A nanobody against a DUF2442 domain-containing protein

This site on a DUF2442 domain-containing protein mixes water-avoiding and water-loving chemistry in a small space. Its strands display leucine, alanine and valine beside charged side chains, with a helix and loops close by. A binder has to cover the nonpolar surface without stripping water from polar groups that it cannot supply with new partners.

The target sequence is: MKIIVDYNDSKSELKELKIHSAKYLADYAIRIKFNDGTEKVVDFKPFLSKSNHPSIKKYLDENKFSDFSLTDGNLNWNDYDLIFPIIDLYSGKIKE

The starting binder, a 121-residue nanobody (VHH), is: EVQLVESGGRLVRTGGSLRLSCAASGFTGSIHFMGWFRQAPGKEREVVAAILRSSGKGWHADFVKGRFTISRDNAKNTVYLQMNSLKPEDTAVYYCAAQDGGAGDDFGLYWGQGTQVTVSS

Predicted complex (target, then binder):
Amino acid sequence: MKIIVDYNDSKSELKELKIHSAKYLADYAIRIKFNDGTEKVVDFKPFLSKSNHPSIKKYLDENKFSDFSLTDGNLNWNDYDLIFPIIDLYSGKIKE
Amino acid sequence: EVQLVESGGRLVRTGGSLRLSCAASGFTGSIHFMGWFRQAPGKEREVVAAILRSSGKGWHADFVKGRFTISRDNAKNTVYLQMNSLKPEDTAVYYCAAQDGGAGDDFGLYWGQGTQVTVSS
Repeated sequence: MKIIVDYNDSKSELKELKIHSAKYLADYAIRIKFNDGTEKVVDFKPFLSKSNHPSIKKYLDENKFSDFSLTDGNLNWNDYDLIFPIIDLYSGKIKE
Repeated sequence: EVQLVESGGRLVRTGGSLRLSCAASGFTGSIHFMGWFRQAPGKEREVVAAILRSSGKGWHADFVKGRFTISRDNAKNTVYLQMNSLKPEDTAVYYCAAQDGGAGDDFGLYWGQGTQVTVSS
């Protein structure tokens, strides 16, 4: 009997996890729709406000923070100046 | 268990007013996001207005700015949408949505069943 291997790890299938669309709402919150059909609102304000790094704190300027793009299925600010692991966006664990 | 209960949707005339309410229960922590979305037939669900716990002030989509006002009663975990100067293009099912401020296991939007708003010409 052969066992089909493609079941064996649902997290391996999540390697294809991508952002389908993202829209800036307000106050450093972004509505994200993932390719698995789920929708989430990610609040970046705690991360941005708690950082002591000038290279991160500059995104407290909402014009800079809202000016992101989707690149390869993930959020991208200013040519990879700021990015987050997609699984952290998906789970809401966007602080260190 | 988490529940969102919308009320207030009905038929109104163009130029009329309507107030929607949504009560949230069953959240274990503070609700960091509450908002209203709408979906017209054949269209994708779109955000109408929202309140974030971190700011406490309402945000409104451009297509309703000046006509709709979102407000929140934090003690009751209830959000309201005051809808004025209604137009036929506002006809849609209006959904309440809310999200826990926590992260991890239960991170995601919860949705109500929706309430129909119909604006006649």

Numbering is sequential along each chain and follows no antibody scheme. All structures and binding outcomes here come from computation, not from measurement.

At the start, the nanobody uses its framework as well as its three variable loops, CDR1 to CDR3. Framework residues Phe37 and Val47 lie against target Arg31 and Leu25, respectively. CDR1 meets target Val41, CDR2 covers the stretch from target Leu25 to Ala29, and CDR3 runs along target Glu39 to Val42 and reaches target Ser91 and Gly92. Each design below is made from the best one so far, the incumbent, and compared with it. Substitutions are always in the binder, and target residues are labelled as such.

1. Ala103Gly/Gly108Lys, both in CDR3, ranks higher than the start and becomes the incumbent. Ala103 only grazes target Ser91, Gly92 and Lys93, whereas Gly103 forms a backbone-to-backbone hydrogen bond with target Ser91, taking over that role from Gly104. Position 108 stays at the fringe of target Glu39 and Lys40, and Phe33 gains contact with target Leu25. Glycine can adopt backbone angles that are awkward for alanine, which may help the loop settle, but the gain cannot be assigned to either substitution alone.

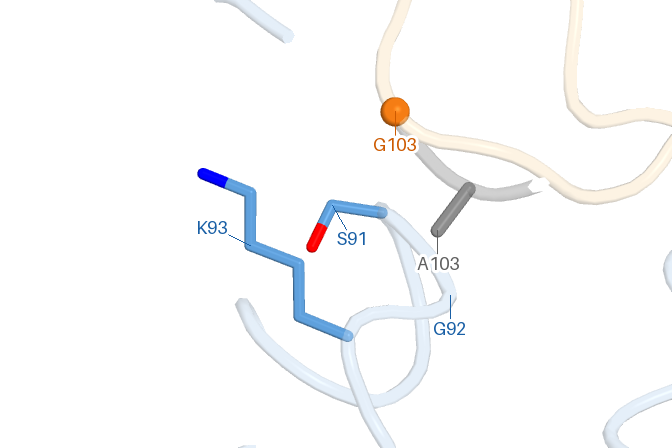
Ala103Gly beside target Ser91, Gly92 and Lys93, with the old side chain in gray, the new one in orange and target residues in blue. Here and below, any dashes link polar atoms that lie close in one sampled model; a bond that most other predictions lack is treated as absent in the text.

2. Leu52Thr/Gly104Tyr ranks far lower. In the incumbent, Leu52 of CDR2 rests against target Ala29, and Gly104 of CDR3 brushes target Ser91. The variant cannot be placed reliably on the target, so it has no new contacts to inspect. Threonine may offer too little nonpolar surface, or tyrosine may crowd the loop, and this design cannot separate those possibilities.

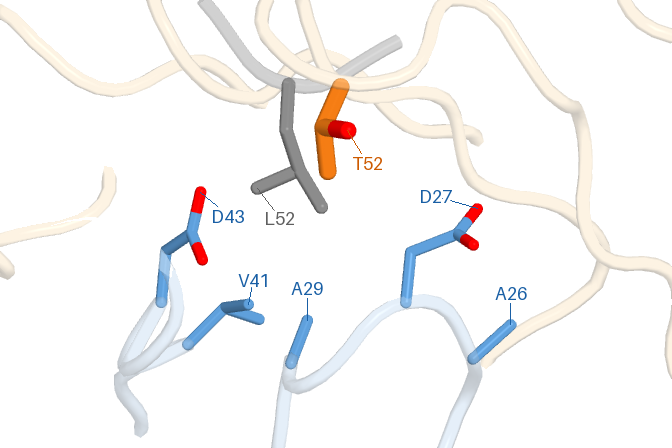
Leu52Thr with target Ala26, Asp27, Ala29, Val41 and Asp43.

3. With Leu52Phe/Gln99Glu, predicted binding is greatly reduced. Before the change, Leu52 touches target Ala29, while Gln99 of CDR3 lies along target Lys40 and Val41 and hydrogen-bonds to the backbone of that valine. Afterwards no dependable complex emerges. Phenylalanine adds bulk, and glutamate replaces an amide that can donate a hydrogen bond with a charged group that cannot. From this pair alone, either could be responsible.

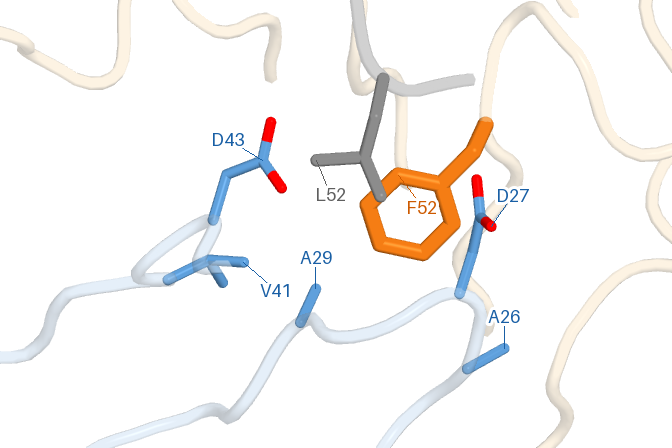
Leu52Phe among target Ala26, Asp27, Ala29, Val41 and Asp43.

4. Phe107Leu, in CDR3, ranks far below the incumbent. Phe107 bridges two parts of the site, contacting target Lys40 and Val42 on the strand and target Tyr90, Ser91 and Gly92 around the end of the helix. Its backbone also hydrogen-bonds to target Lys40. The leucine variant has no trustworthy placement. Since leucine is hydrophobic too, the loss suggests that the ring's reach and flat shape matter here.

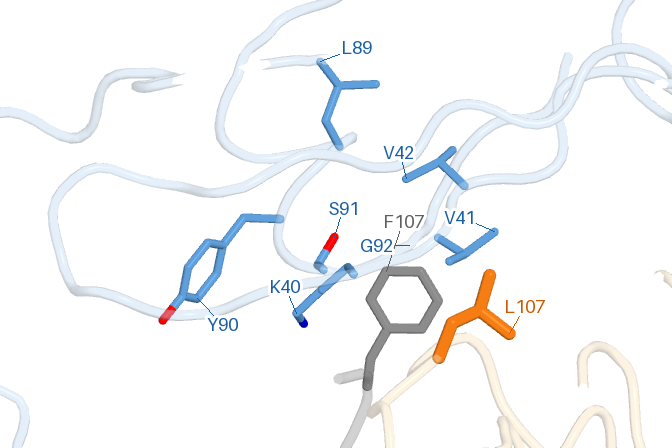
Phe107Leu with target Lys40 to Val42 and Leu89 to Gly92.

5. Gly102Glu reduces predicted binding. Gly102, in CDR3, just reaches target Ser91, and glutamate extends that glancing contact to target Gly92 and Lys93. Although an acid now sits near a lysine, no salt bridge appears. A plausible reading is that the long, charged side chain costs something to accommodate and earns no firm interaction in return.

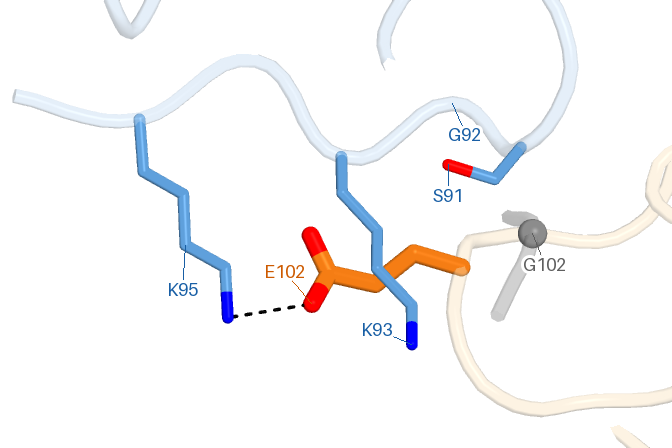
Gly102Glu near target Ser91, Gly92, Lys93 and Lys95.

6. The Phe33Tyr design ranks much lower. Phe33, in CDR1, sits against target Leu25 and Val41, both nonpolar. Tyrosine adds only a hydroxyl, yet the modelled complex becomes uncertain. That hydroxyl probably finds too little room or no hydrogen-bond partner on this patch. A substitution that looks conservative in a sequence can be severe at an interface.

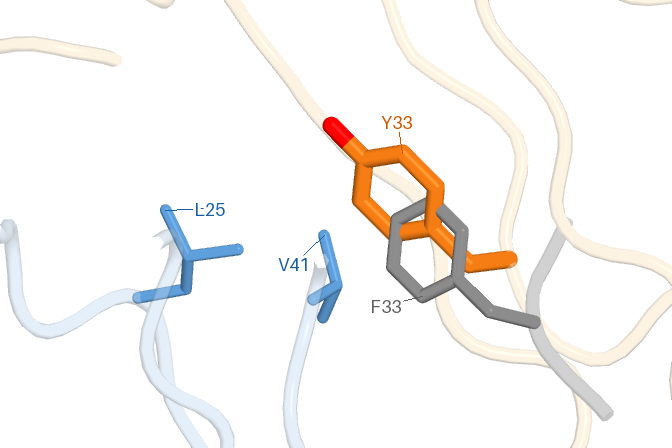
Phe33Tyr next to target Leu25 and Val41.

7. Leu109Lys sharply reduces predicted binding. Leu109, late in CDR3, leans on target Glu39 and Val41, and its backbone pairs with that of the glutamate through a hydrogen bond. Lysine might seem a natural partner for that acid, but the variant yields no convincing bound arrangement. The position appears to need leucine's branched nonpolar surface more than a complementary charge.

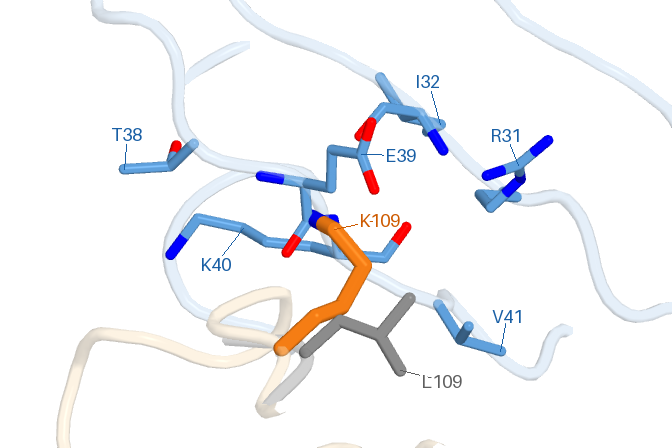
Leu109Lys, laid onto the earlier design's pose, with target Arg31 and Thr38 to Val41.

8. Ser55Gly, in CDR2, ranks lower. Ser55 hydrogen-bonds to target Asp27, a loop residue, whereas glycine keeps no consistent contact with the target. A small hydroxyl suits a carboxylate well, and losing that pairing is the simplest explanation, although a looser CDR2 could also contribute.

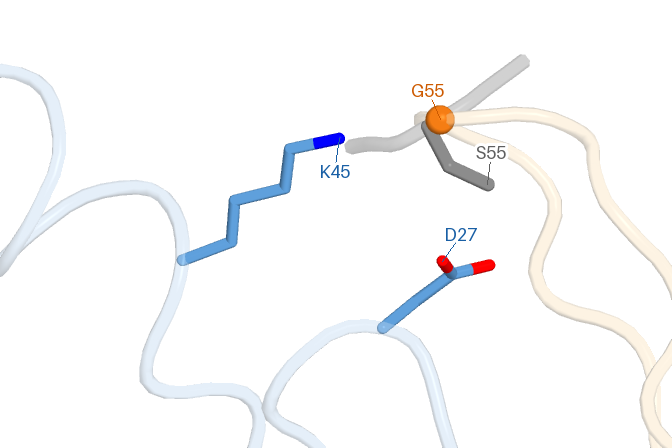
Ser55Gly with target Asp27 and Lys45.

9. Gly102Pro improves predicted binding and is carried forward. Where glycine merely skims target Ser91, the proline ring settles against target Gly92, although Phe107 gives up its contact with target Val42. A target glycine leaves its backbone exposed for a compact ring to cover, and proline may also hold CDR3 in a useful shape. Set beside the glutamate of design 5, this suggests that the kind of side chain matters more than simply having one.

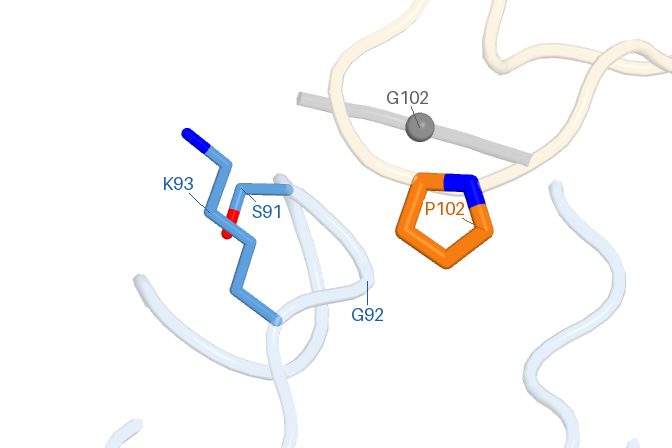
Gly102Pro alongside target Ser91, Gly92 and Lys93.

10. Leu109Lys, now made in the incumbent that carries Pro102, again ranks far lower. Here Leu109 contacts target Arg31 as well as target Glu39 and Val41, and keeps its backbone bond to the glutamate. With lysine, the binder's position is once more unresolved. The nearby arginine suggests a further difficulty, since lysine would bring like charges together.

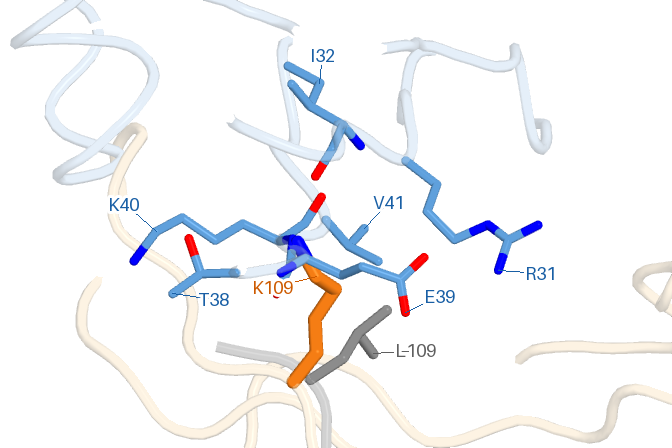
Leu109Lys, superimposed on the earlier design's pose, near target Arg31, Glu39, Lys40 and Val41.

11. Under Gln99Val, predicted binding is steeply reduced. Gln99 both touches target Val41 and hydrogen-bonds to its backbone, while the valine variant gives no reliable structure of the complex. Valine could offer nonpolar contact, but it is shorter and has no polar tip. The likely cost is a target backbone group left without its partner.

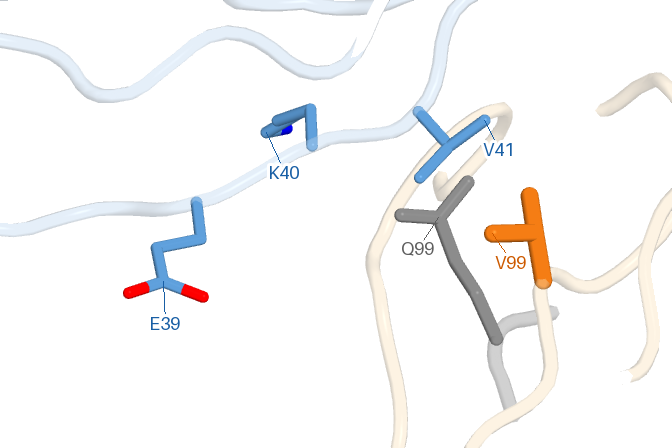
Gln99Val with target Glu39, Lys40 and Val41.

12. Leu52Phe on its own leaves predicted binding essentially unchanged, so the incumbent keeps leucine. Leu52 at this stage contacts target Ala29 and Asp43. Phenylalanine retains these and adds target Val41, but binder Ser54 loses its hydrogen bond to target Asp43, and the gain and loss may cancel. This tolerance points to Gln99Glu as the likelier cause of the drop in design 3, with the caution that the incumbent has changed since then.

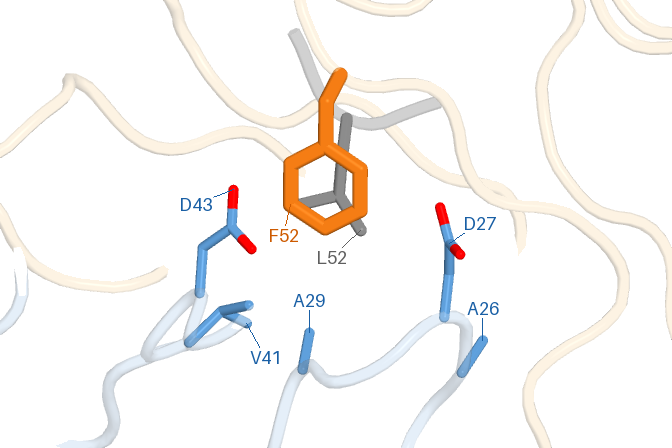
Leu52Phe shown with target Ala26, Asp27, Ala29, Val41 and Asp43.

13. Phe107Ile ranks lower than the incumbent. Isoleucine preserves the backbone hydrogen bond to target Lys40 but loses the ring's packing against target Lys40, Tyr90, Ser91 and Gly92. The effect spreads: Pro102 parts from target Gly92, and Leu52 from target Ala29 and Asp43. Together with design 4, this implies that the aromatic ring helps seat the wider interface. The contacts do not explain why the drop is milder than with leucine.

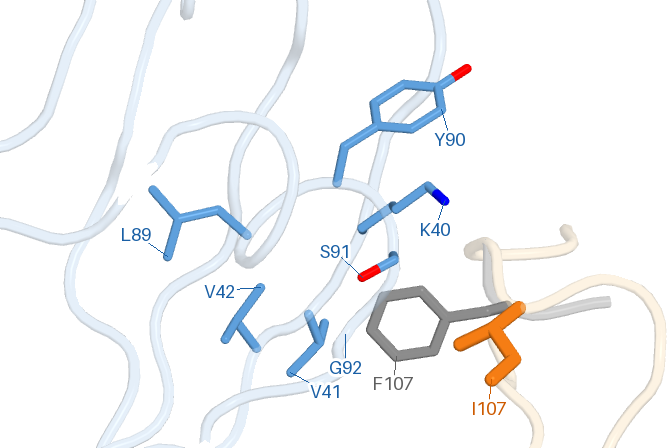
Phe107Ile beside target Lys40 to Val42 and Leu89 to Gly92.

14. Trp59Ile, in CDR2, ranks higher and gives the new incumbent. Both side chains lie against target Ala26, so the smaller one suffices for that contact. Elsewhere, the backbone of framework Arg45 gains a hydrogen bond to target Arg31, while His32 of CDR1 loses its bond to target Asp43. Removing the bulky indole may let the nanobody sit a little differently, though the local contacts alone do not account for the improvement.

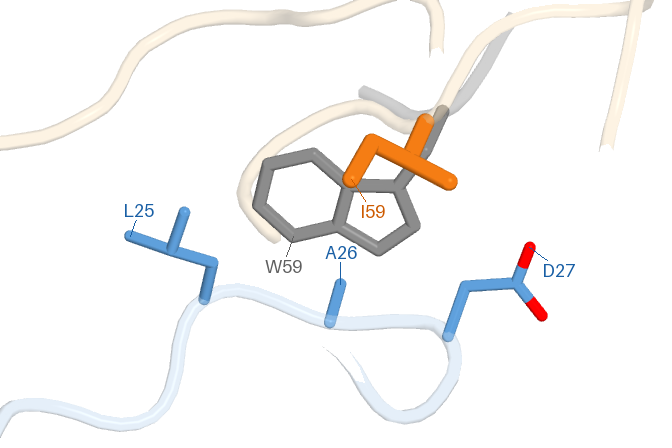
Trp59Ile with target Leu25, Ala26 and Asp27.

15. With Asp100Gly, predicted binding is improved, and the substitution is kept. Neither residue at this CDR3 position makes lasting contact with the target, but framework Trp111 gains a hydrogen bond to target Glu39. The effect is therefore probably indirect. Glycine may relax the loop, or removing a negative charge may ease the approach to a strand that carries target Glu39 and Asp43.

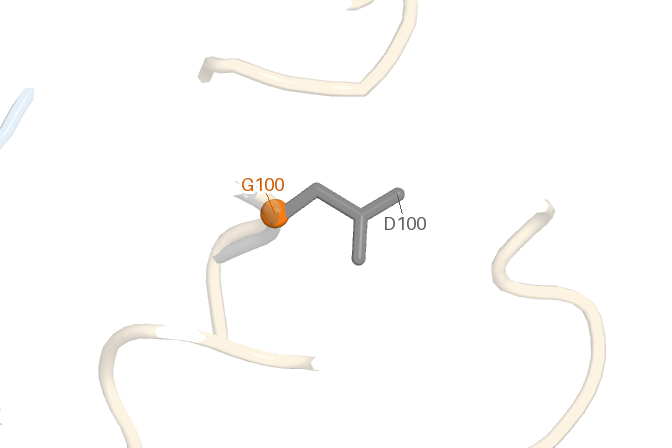
Asp100Gly, with no target residue close enough to be drawn.

16. Gln99Lys ranks far lower, and the incumbent stands. Gln99 lies against target Lys40 and Val41 and holds its hydrogen bond to the valine's backbone, whereas the lysine variant finds no well-defined placement. Lysine can donate hydrogen bonds, but it is longer and would put a positive charge beside target Lys40. Along with the valine result, and less directly the glutamate one, this suggests a need for a neutral amide of glutamine's length.

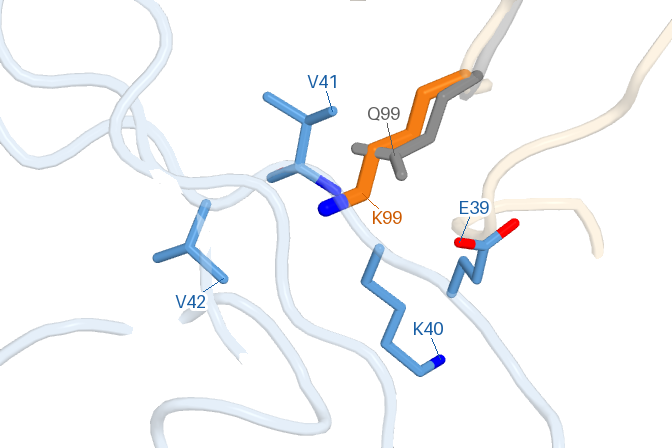
Gln99Lys, laid onto the earlier design's pose, with target Glu39 to Val42.

The best of the series is design 15, which carries Trp59Ile/Asp100Gly/Gly102Pro/Ala103Gly/Gly108Lys. It ranks far higher than the start, and its interface is predicted with confidence.

Its sequence is: EVQLVESGGRLVRTGGSLRLSCAASGFTGSIHFMGWFRQAPGKEREVVAAILRSSGKGIHADFVKGRFTISRDNAKNTVYLQMNSLKPEDTAVYYCAAQGGPGGDDFKLYWGQGTQVTVSS

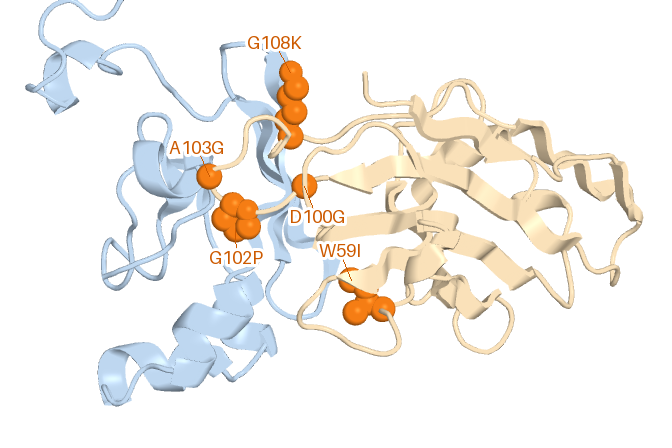
The whole final complex, with the target in pale blue, the binder in pale orange and the side chains that differ from the start as orange spheres.

The predictions favor a binder that grips the strand around target Val41 with both nonpolar packing and hydrogen bonds involving the backbone. That means a neutral glutamine at binder position 99, phenylalanine at 33, leucine at 109, and an aromatic ring at 107 to span the gap from target Lys40 to the end of the helix. Beside target Ser91 and Gly92, they favor proline at 102 in a glycine-rich loop, including Gly100 and Gly103, the latter tested only together with Lys108.

In CDR2, the preference is for a hydrogen-bond partner for target Asp27 at position 55, isoleucine over tryptophan at 59, and a hydrophobic residue at 52, where leucine and phenylalanine rank alike. In the final model, Ser54 bonds to target Asp43, and framework Phe37, Val47 and Trp111 extend the covered surface. The predictions argue against charge at 99, 102 or 109, against stripping the polar group from 99 or 55, against a hydroxyl on the ring at 33, and against an aliphatic replacement at 107.